Mutating a nanobody against an FHA domain-containing protein

A tryptophan one residue from the end of the chain is the most distinctive feature of this site on the target, an FHA domain-containing protein from a Vulcanimicrobiota bacterium. The site also takes in strands and neighbouring loops. All structures and binding effects here come from computation, and none is measured in a laboratory.

Target: MTFAASMRIGSLEVLTAMAVFASMGLRMRTPPRLPSGPVRVQLEVQHQSRSRELAGVLPFVIGRSADTDLLILDPEVSRRHAILEAENGAVFLTDLQSRNGTYLNGRRIRESIEVRPGDHVDVGTARILFQGSGPWT

Starting nanobody: EVQLVESGGGLVQAGESLRLSCAASGSTSRIYMWGWYRQPPGKQREGVAAIKRTGTTFYAESVKGRFAISKANAKNTVYLQMNSLRPEDTAVYYCKVTVFIDDYWGQGTQVTVSS

In silico complex, binder last:
Amino acid sequence: MTFAASMRIGSLEVLTAMAVFASMGLRMRTPPRLPSGPVRVQLEVQHQSRSRELAGVLPFVIGRSADTDLLILDPEVSRRHAILEAENGAVFLTDLQSRNGTYLNGRRIRESIEVRPGDHVDVGTARILFQGSGPWT
Amino acid sequence: EVQLVESGGGLVQAGESLRLSCAASGSTSRIYMWGWYRQPPGKQREGVAAIKRTGTTFYAESVKGRFAISKANAKNTVYLQMNSLRPEDTAVYYCKVTVFIDDYWGQGTQVTVSS
Repeated sequence: MTFAASMRIGSLEVLTAMAVFASMGLRMRTPPRLPSGPVRVQLEVQHQSRSRELAGVLPFVIGRSADTDLLILDPEVSRRHAILEAENGAVFLTDLQSRNGTYLNGRRIRESIEVRPGDHVDVGTARILFQGSGPWT
Repeated sequence: EVQLVESGGGLVQAGESLRLSCAASGSTSRIYMWGWYRQPPGKQREGVAAIKRTGTTFYAESVKGRFAISKANAKNTVYLQMNSLRPEDTAVYYCKVTVFIDDYWGQGTQVTVSS
């Protein structure tokens, strides 16, 4: 049996500590991290000199297509451009192979990266200020 | 501003089904998400089911497999189909919609499930 997961786990260092192995005598008896329900996020979207606050629920797709959670009518935005997702109690941003890239605090992202309150995400000519997250309710 | 009217509540026996409806009126073109919430007697209000404009659905663990949320876009109406009802499903059920950051709530409809 190969441990291809061990190599990939090692390459994703933030998550490698979760290697699923526990010794038999040291099985993890700590309470599991309880899966929370859907995660609600609060955003401020700035585009074309206009600003609007909005709420979303993860997974939250940003794009130019009408079937995305945040529709940005901007030629520089791909139809499905980026996604916000919940993982281990945190909010992560992933670029969906967009044409022009997704930027977190001015830096182009190349892999999933955590977003925290006060961060801004640039997609095309739009800026999305991440204000926070909480339970769906 | 959005106004919501719930209907379909009532008294049923355990194991039976009910369908709740929530009709939205007013400025409905920008609704992002529809949700059903419930408040059991003496308990806090809790989420039951939701559906996003994109069609993605969410359910509380206690109702998965028994309840189904759907929407009829042409009627600005969301439904909650409740099957295999149990006495613990007894609650006032509320419809909620989200427009941008704003949440709008219905007045609630009582569902009572007797054993």

Numbering runs sequentially along each chain, without an antibody scheme. Each design mutates the incumbent, the best nanobody so far, and is compared with it. Mutated residues always belong to the binder.

Design 1. K52F replaces a CDR2 lysine that forms a salt bridge with target D69 and hydrogen bonds to the backbone of target V57 and P59. Where K52F is made, predicted affinity falls steeply. No reliable pose emerges, plausibly because a phenyl ring offers neither charge nor hydrogen-bond donors.

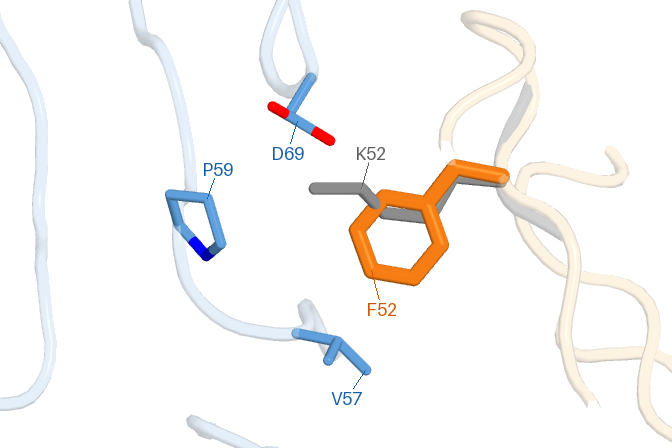
K52F (old side chain gray, new orange) is laid onto the earlier pose beside target V57, P59 and D69 (blue). Each close-up shows one of several predicted models, with close polar atoms joined by dashes; the text counts only contacts that most of the models share.

Design 2. F100L changes a CDR3 residue that rests against target R52 and L54 and pairs, backbone to backbone, with target A55. The variant is predicted to bind far less avidly than the incumbent. Leucine only grazes this strand and the pairing disappears, suggesting that hydrophobicity alone is insufficient here.

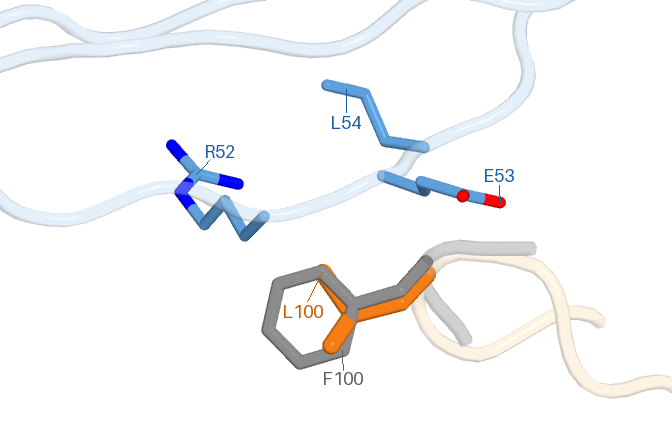
F100L is shown with target R52, E53 and L54.

Design 3. D103G removes a CDR3 carboxylate that forms a salt bridge with target R40. In the model, the variant seems to bind much less strongly. Glycine makes no lasting contact, and CDR2 loses some of its hold on target D69. Both the missing charge and a more flexible loop may contribute.

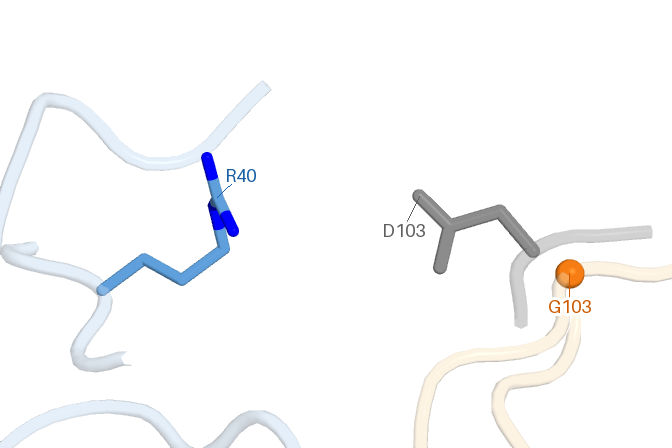
D103G is shown with target R40.

Design 4. I101G strips away a CDR3 side chain that lies against target Q42, L54 and A55. The thing to know is that it greatly weakens the predicted interaction. The model finds no dependable pose, perhaps because isoleucine both covers the strands and stiffens its own loop.

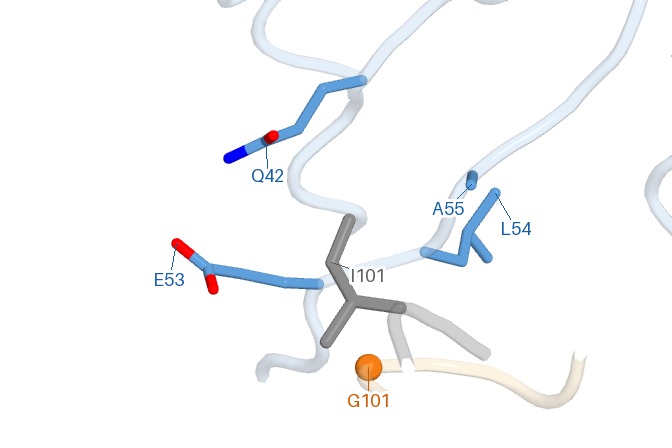
I101G is laid onto the earlier pose beside target Q42, E53, L54 and A55.

Design 5. F100S+D103N alters the CDR3 ring on target R52 and L54 and the charged partner of target R40. With both in place, the target is expected to be engaged far worse. The pose is uncertain, and the loss cannot be apportioned between the mutations.

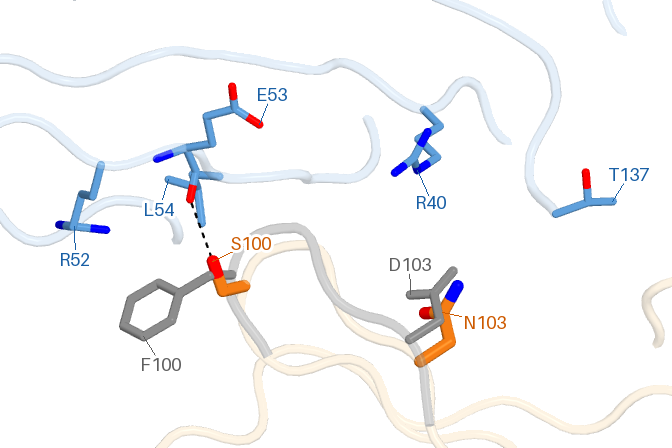
F100S+D103N is shown with target R40, R52, E53, L54 and T137.

Design 6. T54I changes a CDR2 threonine lying against target T68 and D69. Where it is made, predicted affinity climbs, and this design becomes the incumbent. Isoleucine also reaches target D67, while binder R53 gains a hydrogen bond to the backbone of target A66. The larger side chain probably seats CDR2 more snugly on this loop.

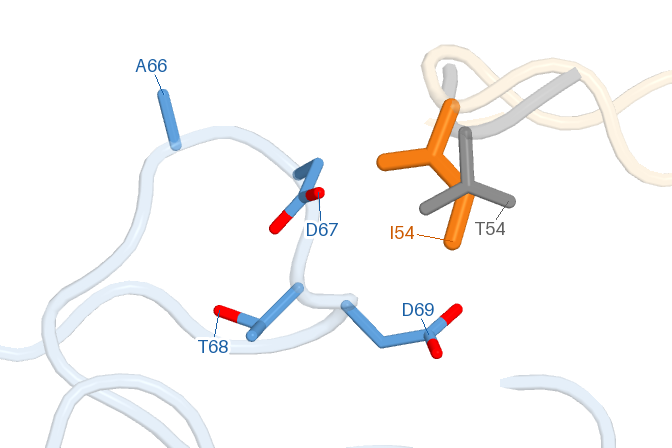
T54I is shown with target A66, D67, T68 and D69.

Design 7. M33W enlarges a CDR1 residue that, in the incumbent, touches target V57 and W136. The variant is likely, by computation, to bind far less avidly. Tryptophan keeps both neighbours, but the pose moves and binder I101 leaves target A55. The space seems better suited to a slender, flexible chain.

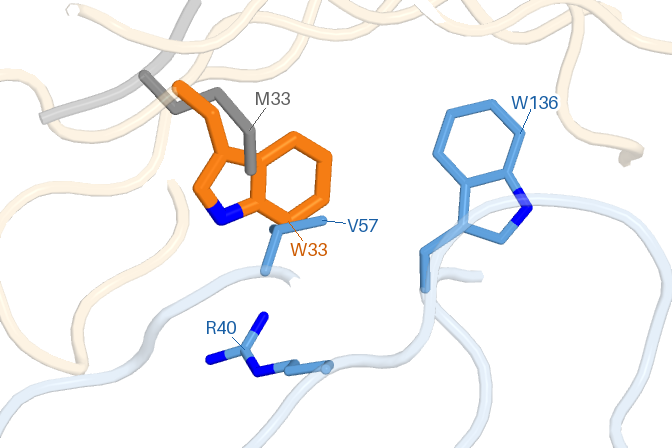
M33W is shown with target R40, V57 and W136.

Design 8. F58L+I101M changes a CDR2 ring resting on target P38 and V57, and the isoleucine on target Q42, L54 and A55. The variant appears to bind much less strongly in the prediction. Both replacements keep those partners, and methionine adds target E53, yet the binder shifts and CDR2 loses contacts with target D69. Either mutation could be responsible.

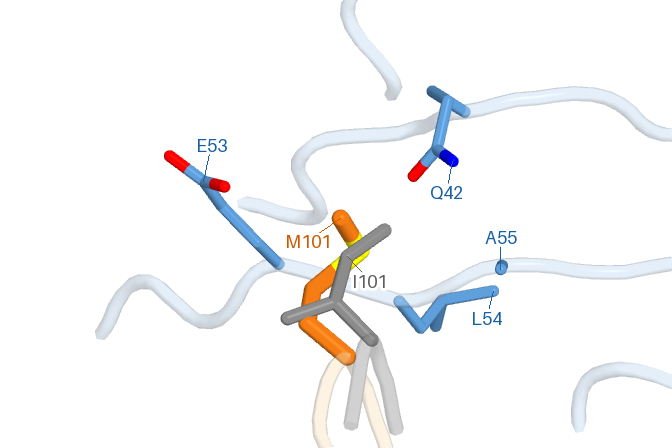
I101M is shown with target Q42, E53, L54 and A55.

Design 9. Y59L replaces a CDR2 residue whose backbone hydrogen bonds to that of target A4. It leaves the predicted interaction essentially alone, and the incumbent stays. Leucine has no persistent contact, so that bond is probably dispensable.

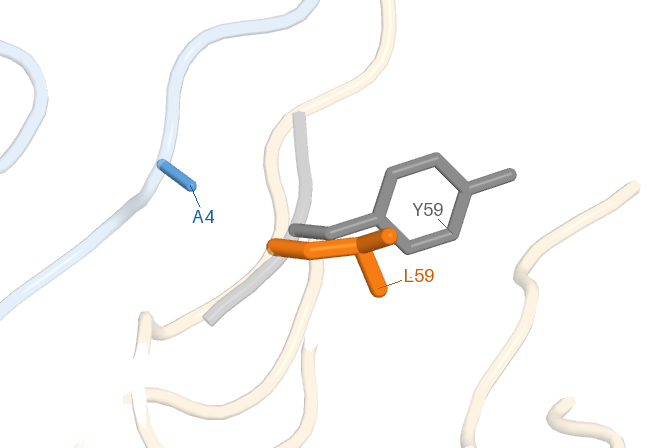
Y59L is shown with target A4.

Design 10. F58M+F100M replaces the ring on target P38 and V57 and the ring on target R52 and L54. With these in place, modelled engagement is far worse. Binder M58 loses target P38, and binder M100 loses target L54 while retaining its backbone pairing. Thinner coverage at either position could explain the drop.

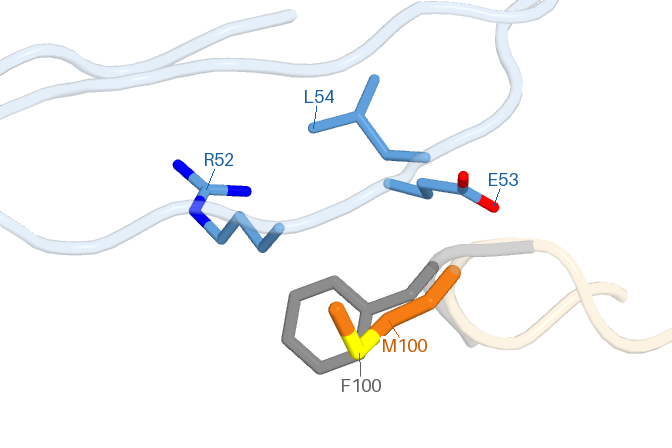
F100M is shown with target R52, E53 and L54.

Design 11. D103Y puts an aromatic ring where the aspartate pairs with target R40. Where it is made, computed affinity drops sharply. No convincing pose is found. As with glycine, the charge is gone, and here bulk may add to the cost.

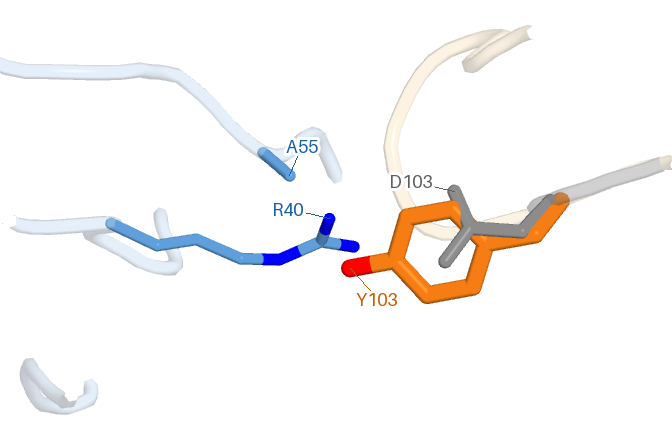
D103Y is laid onto the earlier pose beside target R40 and A55.

Design 12. F100D puts a carboxylate in place of the ring on target R52 and L54. The variant is predicted to bind more avidly and takes over as incumbent, carrying T54I with it. Aspartate forms a salt bridge with target R52 while keeping the L54 contact and the A55 backbone pairing. Matching the arginine's charge apparently pays more than covering it, although binder R30 now sits near that same positive charge.

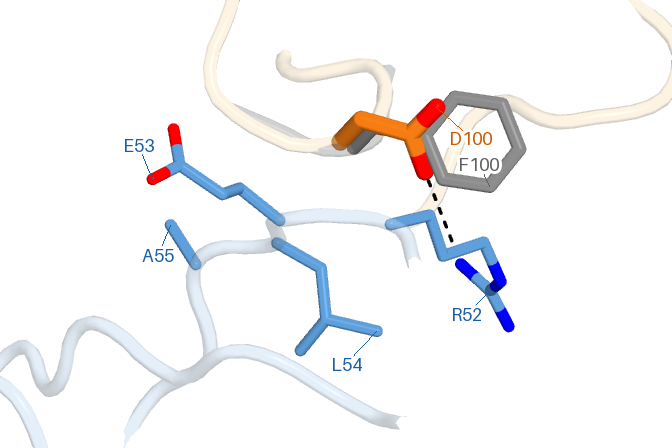
F100D is shown with target R52, E53, L54 and A55.

Design 13. T98W enlarges a CDR3 residue that only brushes target A55. The variant seems, in the model, to bind far less strongly. The new ring reaches target W136, but binder Y32 loses its hydrogen bonds to target V57 and D69 and its contact with F60. The added bulk probably dislodges CDR1.

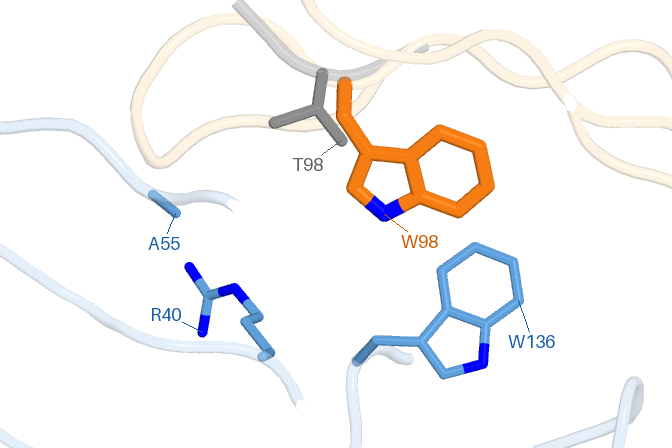
T98W is shown with target R40, A55 and W136.

Design 14. R53H replaces a CDR2 arginine that hydrogen bonds to the backbone of target A66, T68 and D69. The predicted interaction is about unchanged, so arginine is retained. Histidine merely rests against target D69, while binder I101 recovers a contact with target A55. The lost bonds may be worth little, or may be offset.

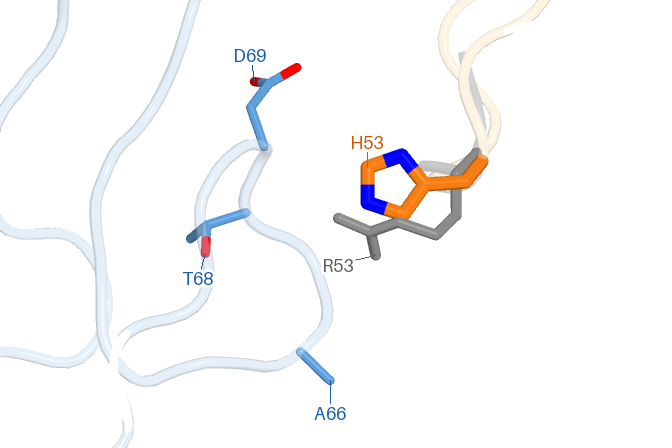
R53H is shown with target A66, T68 and D69.

Design 15. I54V+F58Q shortens the side chain on target D67, T68 and D69 and replaces the ring on target P38 and V57. With both in place, the target is predicted to be engaged much worse. Valine keeps only D67, and glutamine trades V57 for a hydrogen bond to the backbone of target L58. Reduced nonpolar contact at either position is a plausible cause.

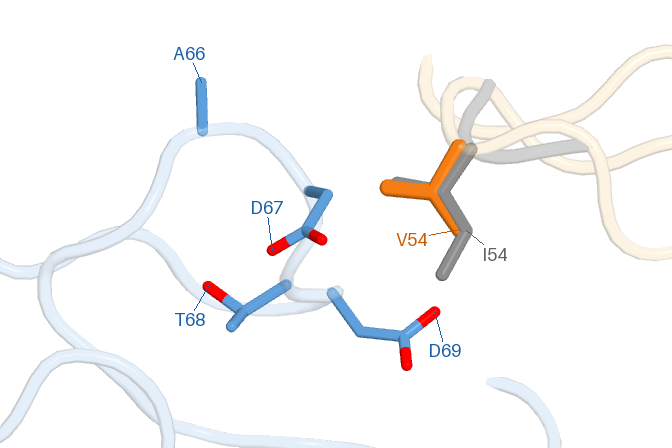
I54V is shown with target A66, D67, T68 and D69.

Design 16. D100N neutralizes the aspartate that pairs with target R52 and touches L54 and A55. Where it is made, predicted affinity slips. Asparagine keeps the backbone pairing, but only hydrogen bonds to target R52 and leaves L54. Since the shapes are so similar, charge is the likely difference.

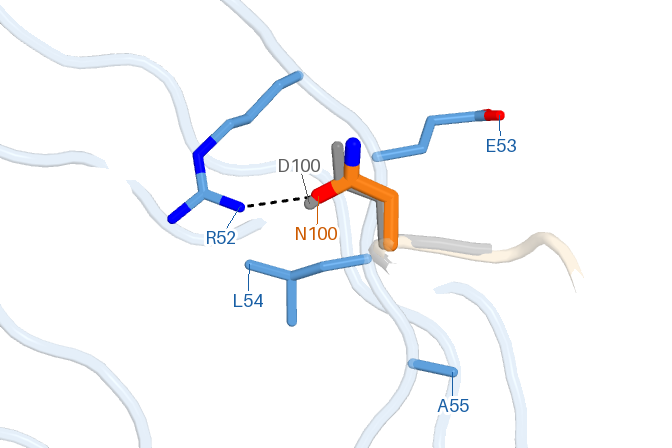
D100N is shown with target R52, E53, L54 and A55.

Design 17. R30S+A50Y removes the CDR1 positive charge near target R52 and enlarges a CDR2 alanine touching target W136. The variant is expected to bind more avidly and becomes the incumbent. Serine makes no lasting contact, while tyrosine spans target P38 and W136. Relieved repulsion, added packing or both may account for the gain, which comes even though binder I101 leaves target Q42 and binder D103 loses its salt bridge to target R40.

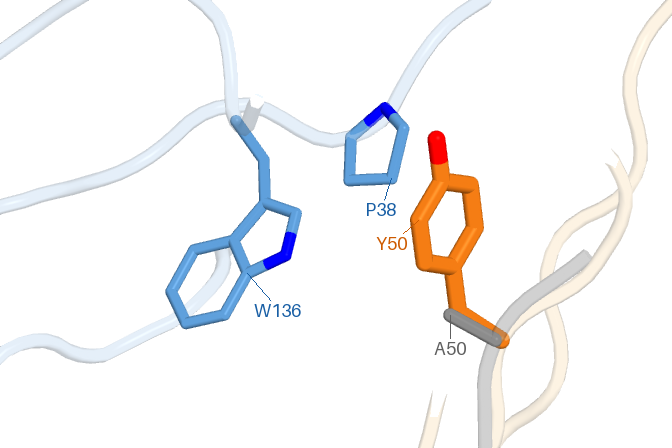
A50Y is shown with target P38 and W136.

The best design overall carries R30S+A50Y+T54I+F100D. It has a confidently modelled interface and is predicted to bind far better than the starting nanobody.

Final nanobody: EVQLVESGGGLVQAGESLRLSCAASGSTSSIYMWGWYRQPPGKQREGVAYIKRIGTTFYAESVKGRFAISKANAKNTVYLQMNSLRPEDTAVYYCKVTVDIDDYWGQGTQVTVSS

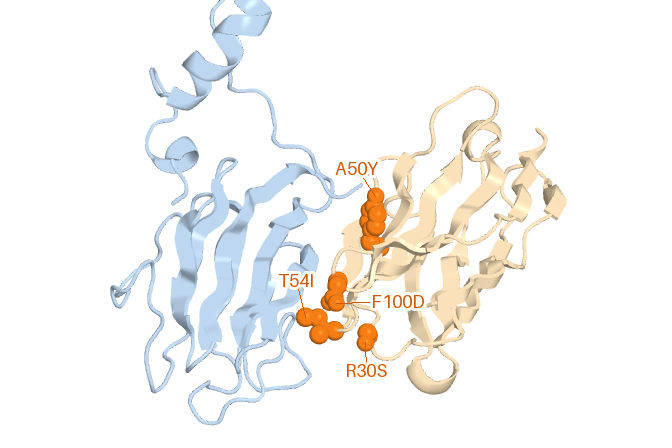
The final complex shows the target in pale blue, the binder in pale orange and the mutated side chains as orange spheres.

What does this target want from a binder? The predictions favor complementary charges: lysine at binder position 52 for target D69, and aspartate at 100 for target R52, with the backbone paired to target A55. They favor isoleucine at binder 54 on the target's D67 loop and at binder 101 beside target L54. Binder Y32 links target V57, F60 and D69 in the model, though it is never mutated. Around target P38, V57 and W136, the favored binder has a slender M33 and aromatic rings at 50 and 58, with serine at 30 avoiding repulsion from target R52. The evidence for positions 30, 50 and 58 comes only from paired mutations.

The predictions argue against tryptophan at binder 33 or 98, phenylalanine at 52, glycine at 101, and leucine or asparagine at 100. They also favor keeping binder D103, although its salt bridge is absent from the final model. Binder positions 53 and 59 tolerate the substitutions tried.